Substitutions in a nanobody directed at a ribonuclease P protein

The target is the protein component of ribonuclease P, the enzyme that matures the 5′ ends of tRNAs, from a Bacillota bacterium. The site combines a helical surface with the neighbouring C-terminal tail.

Target sequence: MKVGRLTKNREFRQVYKQGQAYVGRYVVLYVLPRQSSKVTRTGFTVGKKVGGAVQRNRVRRRLKEAYGLLKPRIRAGYDLVFVARPRALTVRFQVLREEVRFLCTRAKLLIIKEGPISG

Starting nanobody: QVQLVETGGGLVQPGGSLKLSCAASGSISSLDSVGWYRQAPGKQRELVATMFSSGTTLSEDSVKGRFTISRDNAKNTVYLQMNSLKPEDTAVYYCNADYDGSELVRYWGQGTQVTVSS

A model of the two together, with the target as the first chain:
């Protein structure tokens, strides 16, 4: 499958400027709805305050992995940017994954089927 | 399939406390998360707090520091301790359980009324 990725600086800037931010302890999620899109595109950035290139690449990889586990449940039609905060450098992976899940829940990005309604 | 029953709602004065309970029946071994939502009259249902299967908890900013979600694993019961209650907290509170199988499925309880009023 071809992944929906934001790759151009202008795409990231548009999401930061026009998107809604959801702030967590380790991650900030920016969400920008896209008209008529059948795909959700994602970008992952790591602030320079997190550390040097090796540390930032490790954090970026962990953040991508955390999102990847959730991706099958994500609605189409959005541009998303996940920004790692400095505390993300040392967070346990499970905690990072759960915060990503929580931010996506707050942003109403999850495809959730209602269970049987009790009569 | 999971059935959820909320108890513990009621009338309380501002500044007071309540503890809500959500008893789960059925299989909960594969639950992704449990949590609490609330719905005030004329408003949309909003997230309050979530507990993941790992035991990690997260809360909305509006209730952080005042509300605490917890779980008693032996009783398959989830709690919401609500302190420093404000009139703005008045709502029907719903427990949810999310099951992550072939699809992500959410089950709701029937709700319990919390009223914060002089």
């Amino acid at each position: 499958m071809k992944v929906g990725r934001l790759t151009k600086n202008r795409e990231f800037r548009q999401v930061y400027k026009q998107g809604q931010a959801y702030v967590g302890r380790y991650v900030v999620l920016y969400v920008l709805p896209r008209q008529s899109s059948k795909v959700t595109r994602t970008g992952f950035t790591v602030g320079k305050k997190v550390g040097g290139a090796v540390q930032r690449n490790r954090v970026r990889r962990r953040l991508k992995e955390a999102y990847g586990l959730l991706k099958p449940r994500i609605r189409a039609g959005y541009d998303l940017v996940f920004v790692a905060r400095p505390r993300a450098l040392t967070v346990r992976f499970q905690v990072l994954r759960e915060e990503v899940r929580f931010l996506c829940t707050r942003a109403k990005l999850l495809i959730i089927k209602e269970g049987p309604i009790s009569g | 399939q999971v059935q959820l029953v909320e108890t513990g709602g009621g009338l309380v004065q501002p500044g007071g406390s309540l503890k809500l309970s959500c008893a789960a029946s059925g299989s909960i071994s594969s639950l992704d998360s449990v949590g609490w939502y609330r719905q005030a009259p004329g408003k949309q249902r909003e997230l309050v707090a979530t507990m993941f299967s790992s035991g990690t908890t997260l809360s909305e900013d509006s209730v952080k520091g005042r509300f605490t979600i917890s779980r008693d694993n032996a009783k398959n019961t989830v709690y919401l301790q609500m302190n420093s209650l404000k009139p703005e907290d008045t709502a029907v509170y719903y427990c949810n359980a999310d099951y992550d199988g072939s699809e992500l499925v959410r089950y709701w309880g029937q709700g319990t009324q919390v009223t914060v009023s002089s």

Numbering is sequential along each chain rather than by an antibody scheme. All structures and changes in binding are predicted, not measured. Each mutant is made from and compared with the reference, the best design so far, and substitutions always concern the nanobody.

1. The substitution p.Asp100Asn replaces a CDR3 residue that forms a salt bridge with target Arg73. The interface is predicted to become neither stronger nor weaker, and the reference stands. Asn100 hydrogen-bonds to the same arginine, suggesting that a neutral group of similar size suffices.

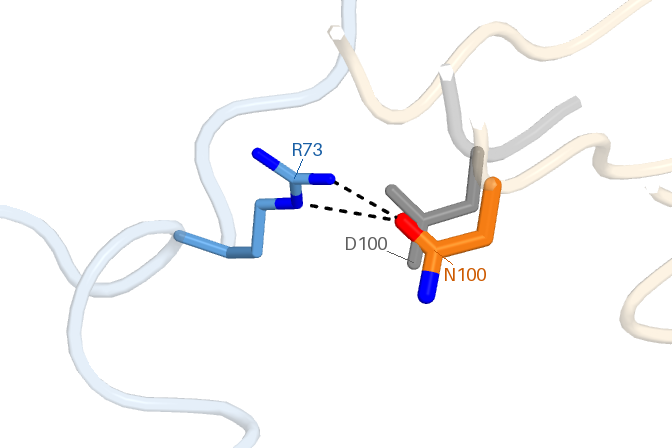
Close-up of p.Asp100Asn beside target Arg73, with the old side chain gray, the new one orange and target residues blue. These views use one predicted model apiece and draw its polar contacts as dashes; only those that persist from model to model count as bonds in the text.

2. In p.Thr56Trp/p.Leu104Asp, CDR2 gives up a threonine hydrogen-bonded to target Glu98, and CDR3 a leucine resting on target Leu110 and Ile112. The predicted outcome is a large loss of affinity. No reliable pose emerges; added bulk or a charge among nonpolar neighbours could be responsible.

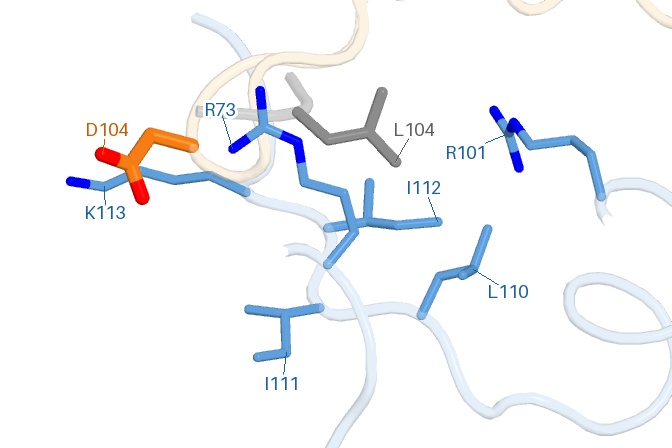
The p.Leu104Asp substitution overlaid on the reference pose, near target Leu110 and Ile112.

3. The mutant p.Asp32Ile alters a CDR1 residue salt-bridged to target Arg101. Predicted affinity improves, and this becomes the reference. Ile32 lies against the same arginine, while framework Trp108 gains a hydrogen bond with target Ser118. An exposed salt bridge may be worth less than covering the arginine's aliphatic stem.

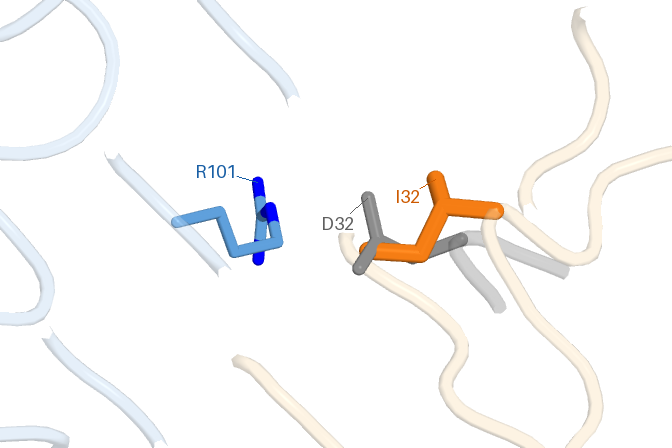
Position 32 in p.Asp32Ile, with target Arg101.

4. In CDR3, p.Gly101Asp/p.Leu104Val replaces a glycine whose backbone bonds to target Arg73 and a leucine contacting target Arg73, Leu110 and Ile112. The modelled interface becomes weaker. Asp101 keeps its bond, but Val104 no longer reaches target Leu110, and nanobody Ser102 releases target Arg73. These losses may outweigh new contacts between framework Gln110 and the tail.

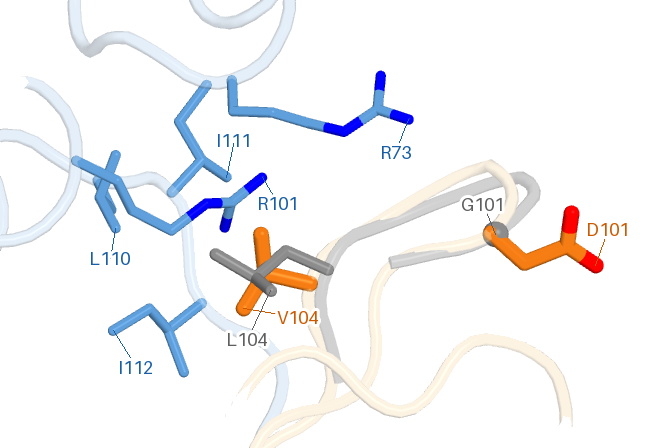
Both substitutions of p.Gly101Asp/p.Leu104Val, with target Arg73, Leu110 and Ile112.

5. The pair p.Thr50Trp/p.Arg106Glu changes a CDR2 residue touching target Phe102 and a CDR3 residue that lies on target Ile112 and pairs with the tail's backbone. A large loss of affinity is predicted. The complex cannot be placed with confidence, so crowding by tryptophan and repulsion from target Glu114 remain conjectures.

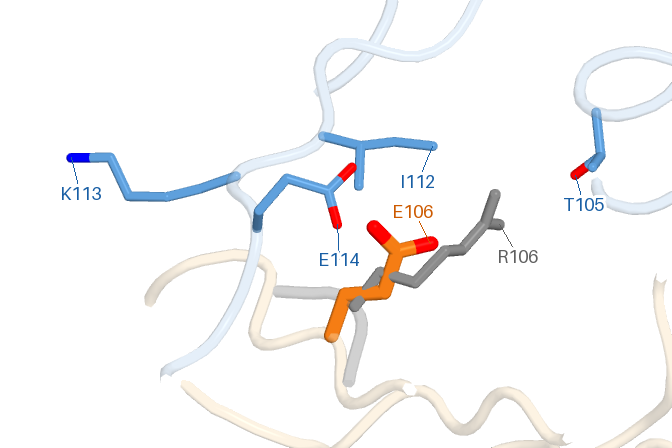
The p.Arg106Glu substitution overlaid on the reference pose, near target Ile112 and Glu114.

6. With p.Asp100Gln, the aspartate replaced now bridges both target Arg73 and Arg101. Predicted affinity falls far below the reference. Gln100 only grazes target Arg73, and nanobody Gly101 loses its bond to that residue. Since asparagine is tolerated, albeit in an earlier background, length may matter more than charge.

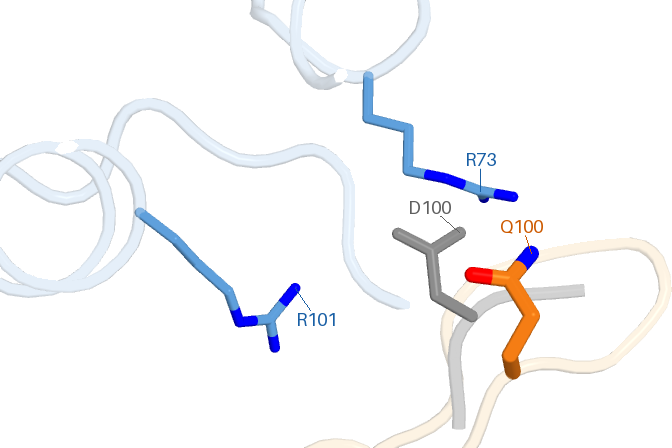
Position 100 in p.Asp100Gln, with target Arg73 and Arg101.

7. The mutant p.Leu58Tyr/p.Asp98Leu replaces a CDR2 leucine on target Phe102 and a CDR3 aspartate with no stable partner. The interface is predicted to strengthen, and both substitutions are carried forward. Tyr58 stays on target Phe102, Leu98 reaches target Ile112, and CDR2 adds hydrogen bonds to target Glu98, although some contacts elsewhere lapse. Better nonpolar packing at either position could explain the gain.

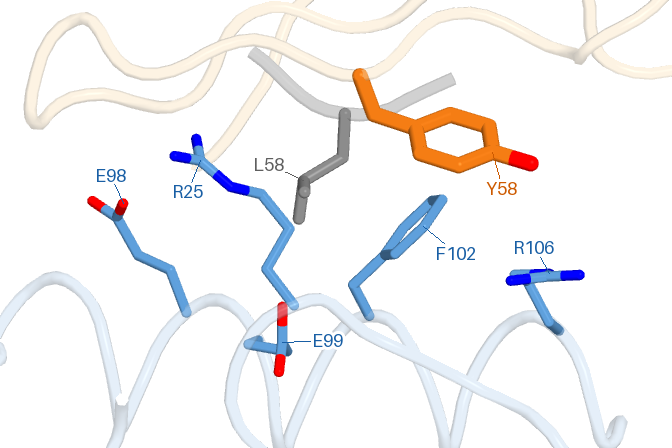
The p.Leu58Tyr substitution, with target Glu98, Phe102 and Arg106.

8. In p.Ser54Asp/p.Asp100Glu, the original CDR2 serine touches target Gln94 and hydrogen-bonds to target Glu98, while the aspartate pairs with target Arg73. The predicted outcome is a severe loss of affinity. No dependable pose results. Asp54 would face a like charge, and Glu100 shares glutamine's extra length, so either could be at fault.

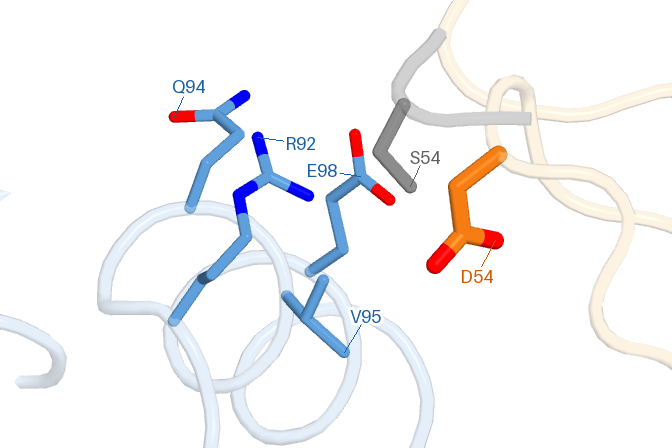
The p.Ser54Asp substitution, with target Gln94, Val95 and Glu98.

9. The pair p.Thr56Phe/p.Leu104Asp removes a threonine contacting target Val95 and Glu98, together with the leucine on target Leu110 and Ile112. Computed affinity declines sharply. Phe56 touches target Arg25, Tyr26, Val95 and Glu99 but cannot supply the threonine's hydrogen bond. Asp104 bridges target Arg73 and Arg101 but leaves Leu110. The new contacts apparently fail to repay those lost.

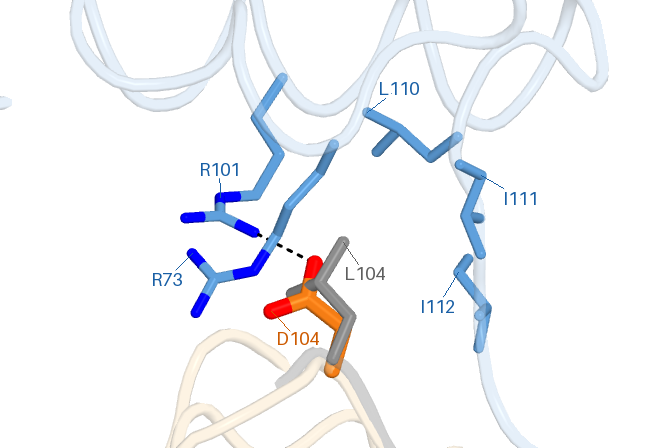
The p.Leu104Asp substitution, with target Arg73, Arg101, Leu110 and Ile112.

10. The mutant p.Ser54Asp/p.Leu104Ile changes the serine bonded to target Glu98 and the leucine beside target Leu110 and Ile112. The interface is predicted to become much weaker, with no credible pose. The recurrence of Asp54 points to charge repulsion, although the β-branched isoleucine may also fit poorly.

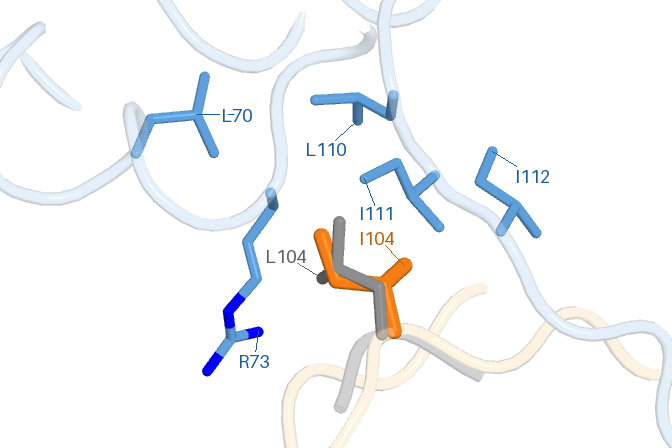
The p.Leu104Ile substitution, with target Arg73, Leu110 and Ile112.

11. The substitution p.Tyr58Lys removes the ring resting on target Phe102. The predicted outcome is a loss of affinity. Lys58 maintains the contact, but a flexible, charged chain probably complements the phenyl ring less well.

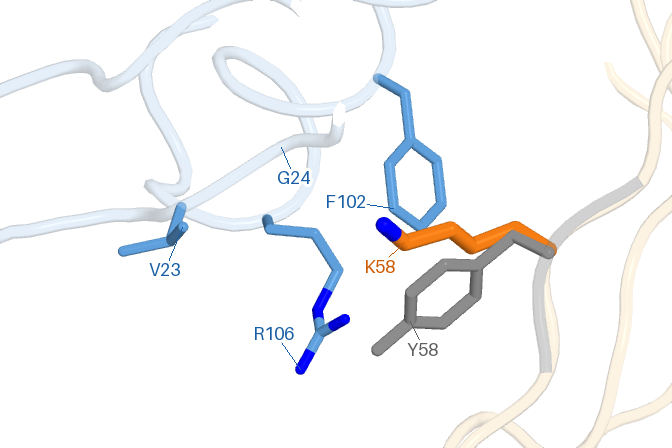
Position 58 in p.Tyr58Lys, with target Phe102 and Arg106.

12. In p.Phe52His/p.Leu98Lys, the residues replaced are a CDR2 phenylalanine against target Glu98 and Phe102 and the leucine on target Ile112. Predicted affinity drops far below the reference. The pose is uncertain; both substitutions add polarity to nonpolar contacts, and their effects cannot be separated.

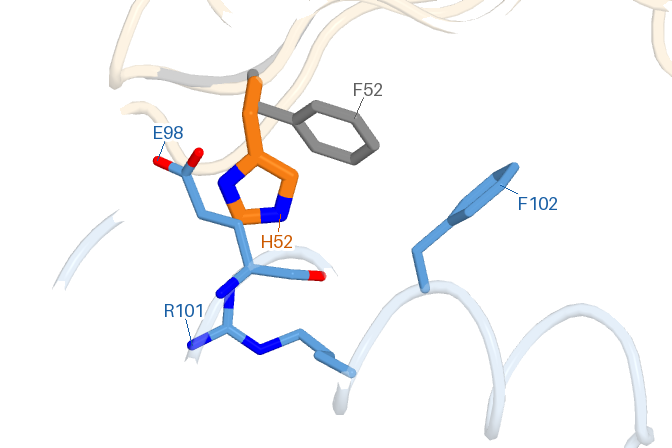
The p.Phe52His substitution overlaid on the reference pose, near target Glu98, Arg101 and Phe102.

13. The mutant p.Phe52Tyr adds a hydroxyl to the ring lying against target Glu98 and Phe102. The modelled interface is about as strong as before, and the reference is retained. Tyr52 keeps both contacts. Nanobody Ser53 and Thr56 lose hydrogen bonds to target Glu98, perhaps offset by new bonds from Tyr58 to target Glu99 and from Asp100 to target Arg101.

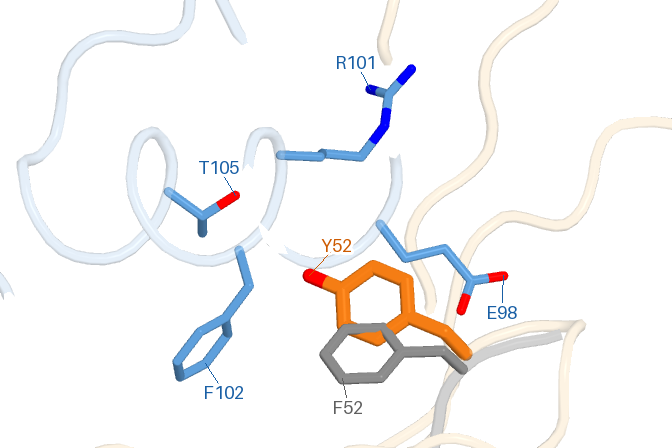
Position 52 in p.Phe52Tyr, with target Glu98, Arg101 and Phe102.

14. The pair p.Tyr58Leu/p.Arg106Ser replaces the tyrosine on target Phe102 and an arginine that covers target Ile112 and Glu114, forming a salt bridge with the latter. A large loss of affinity is predicted. Leu58 still touches target Phe102, whereas Ser106 retains only the backbone bonds to target Lys113 and Gly115. Reduced packing at either position is a plausible cause.

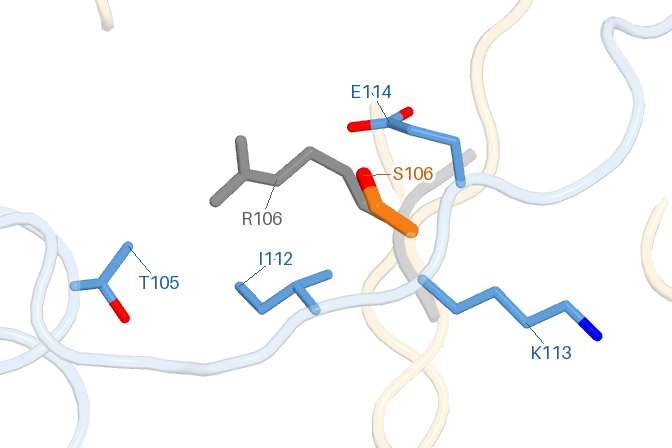
The p.Arg106Ser substitution, with target Ile112, Lys113 and Glu114.

15. With p.Tyr58Glu, an acid takes the place of the ring on target Phe102. Computed affinity declines steeply. Glu58 forms a salt bridge with target Arg106 but abandons Phe102, as does framework Leu47. The ion pair seems a poor exchange for that packing.

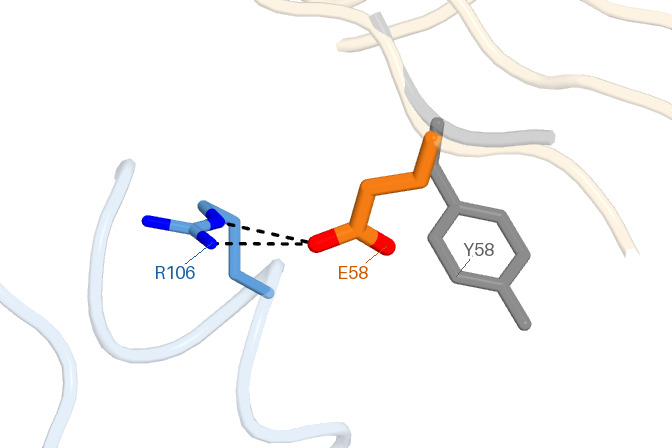
The p.Tyr58Glu substitution beside target Arg106, with the reference nanobody overlaid on the new pose.

16. The mutant p.Leu98Arg/p.Arg106Lys changes two residues on target Ile112, the second also salt-bridged to target Glu114. The interface is predicted to be essentially unchanged in strength, and neither substitution is kept. Arg98 merely brushes target Thr105 and Ile112, while Lys106 preserves the packing and backbone bonds without the salt bridge. Neither that bridge nor the Leu98 contact appears essential.

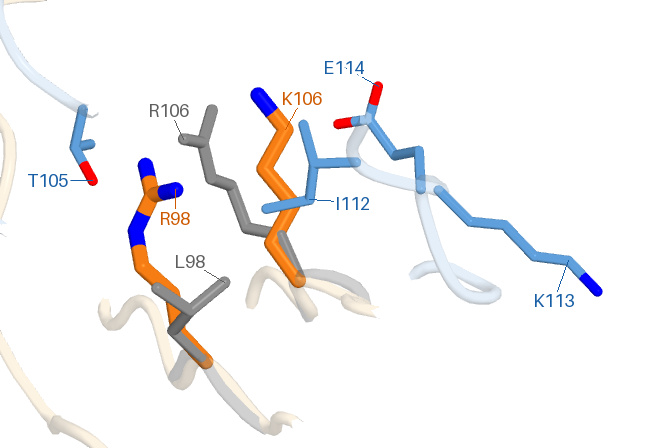
Both substitutions of p.Leu98Arg/p.Arg106Lys, with target Thr105, Ile112 and Glu114.

17. In p.Tyr58Phe/p.Ser102Gly, the ring on target Phe102 loses its hydroxyl, and a CDR3 serine in marginal contact with target Arg73 loses its side chain. No appreciable change in affinity is predicted, and the reference stands. Phe58 contacts target Phe102 and Arg106, and the backbone bond to target Arg73 passes from Gly101 to Gly102. The ring thus seems to matter more than its hydroxyl.

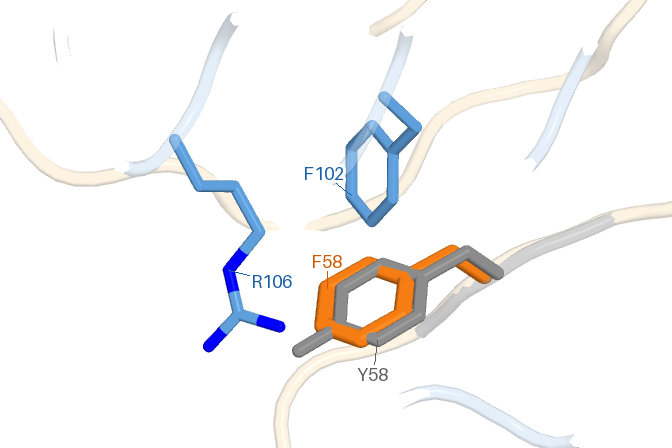
The p.Tyr58Phe substitution, with target Phe102 and Arg106.

18. The pair p.Ser53Asn/p.Arg106Tyr replaces a CDR2 serine hydrogen-bonded to target Gln94 and Glu98 and the arginine on target Ile112 and Glu114. Predicted affinity improves, and the mutant becomes the reference. Asn53 bonds to target Glu98 through a backbone contact, Tyr106 preserves the packing and backbone pairing, and framework Trp108 gains a bond with target Ser118. A broad ring may cover the tail better, although neither substitution is tested alone.

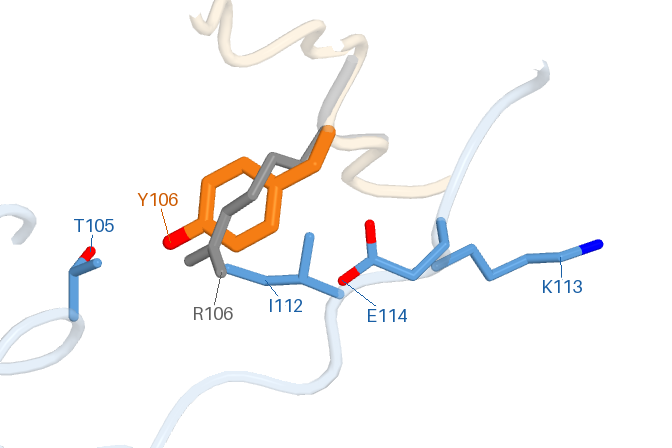
The p.Arg106Tyr substitution, with target Ile112, Lys113 and Glu114.

The best design overall is p.Asp32Ile/p.Ser53Asn/p.Leu58Tyr/p.Asp98Leu/p.Arg106Tyr. Its interface is modelled with confidence, and it is predicted to bind far better than the starting nanobody.

Final sequence: QVQLVETGGGLVQPGGSLKLSCAASGSISSLISVGWYRQAPGKQRELVATMFNSGTTYSEDSVKGRFTISRDNAKNTVYLQMNSLKPEDTAVYYCNALYDGSELVYYWGQGTQVTVSS

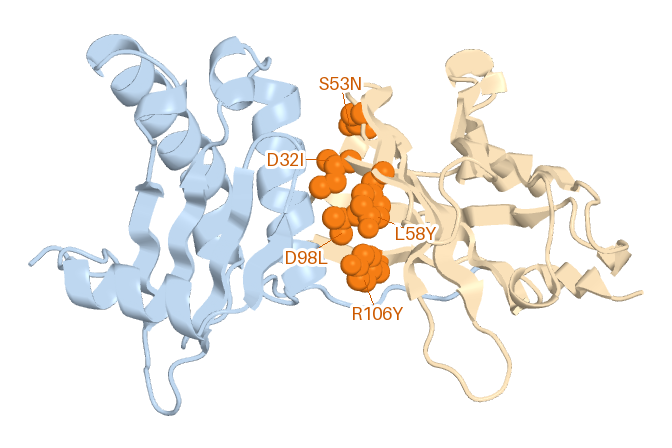
The final complex, with the target pale blue, the nanobody pale orange and side chains that differ from the start as orange spheres.

On the target's helical surface, the predictions favor surrounding Phe102 with nanobody Leu47, Thr50 and aromatic rings at positions 52 and 58. Target Glu98 is served by small, neutral hydrogen-bonding residues such as nanobody Ser54 and Thr56. Target Arg101 suits isoleucine at position 32, and target Arg73 a short aspartate or asparagine at position 100. Along the tail, they favor backbone pairing of CDR3 with target Lys113 and Gly115, leucine at position 104 against target Leu110 and Ile112, and a long or aromatic side chain at position 106.

The predictions disfavor charge at nanobody position 58 and glutamine at 100. Less certainly, since these occur only in double mutants, they argue against aspartate at 54, large rings at 50 or 56, histidine at 52, replacement of Leu104, and serine or glutamate at 106. Above all, they discourage giving up nonpolar packing to gain a salt bridge.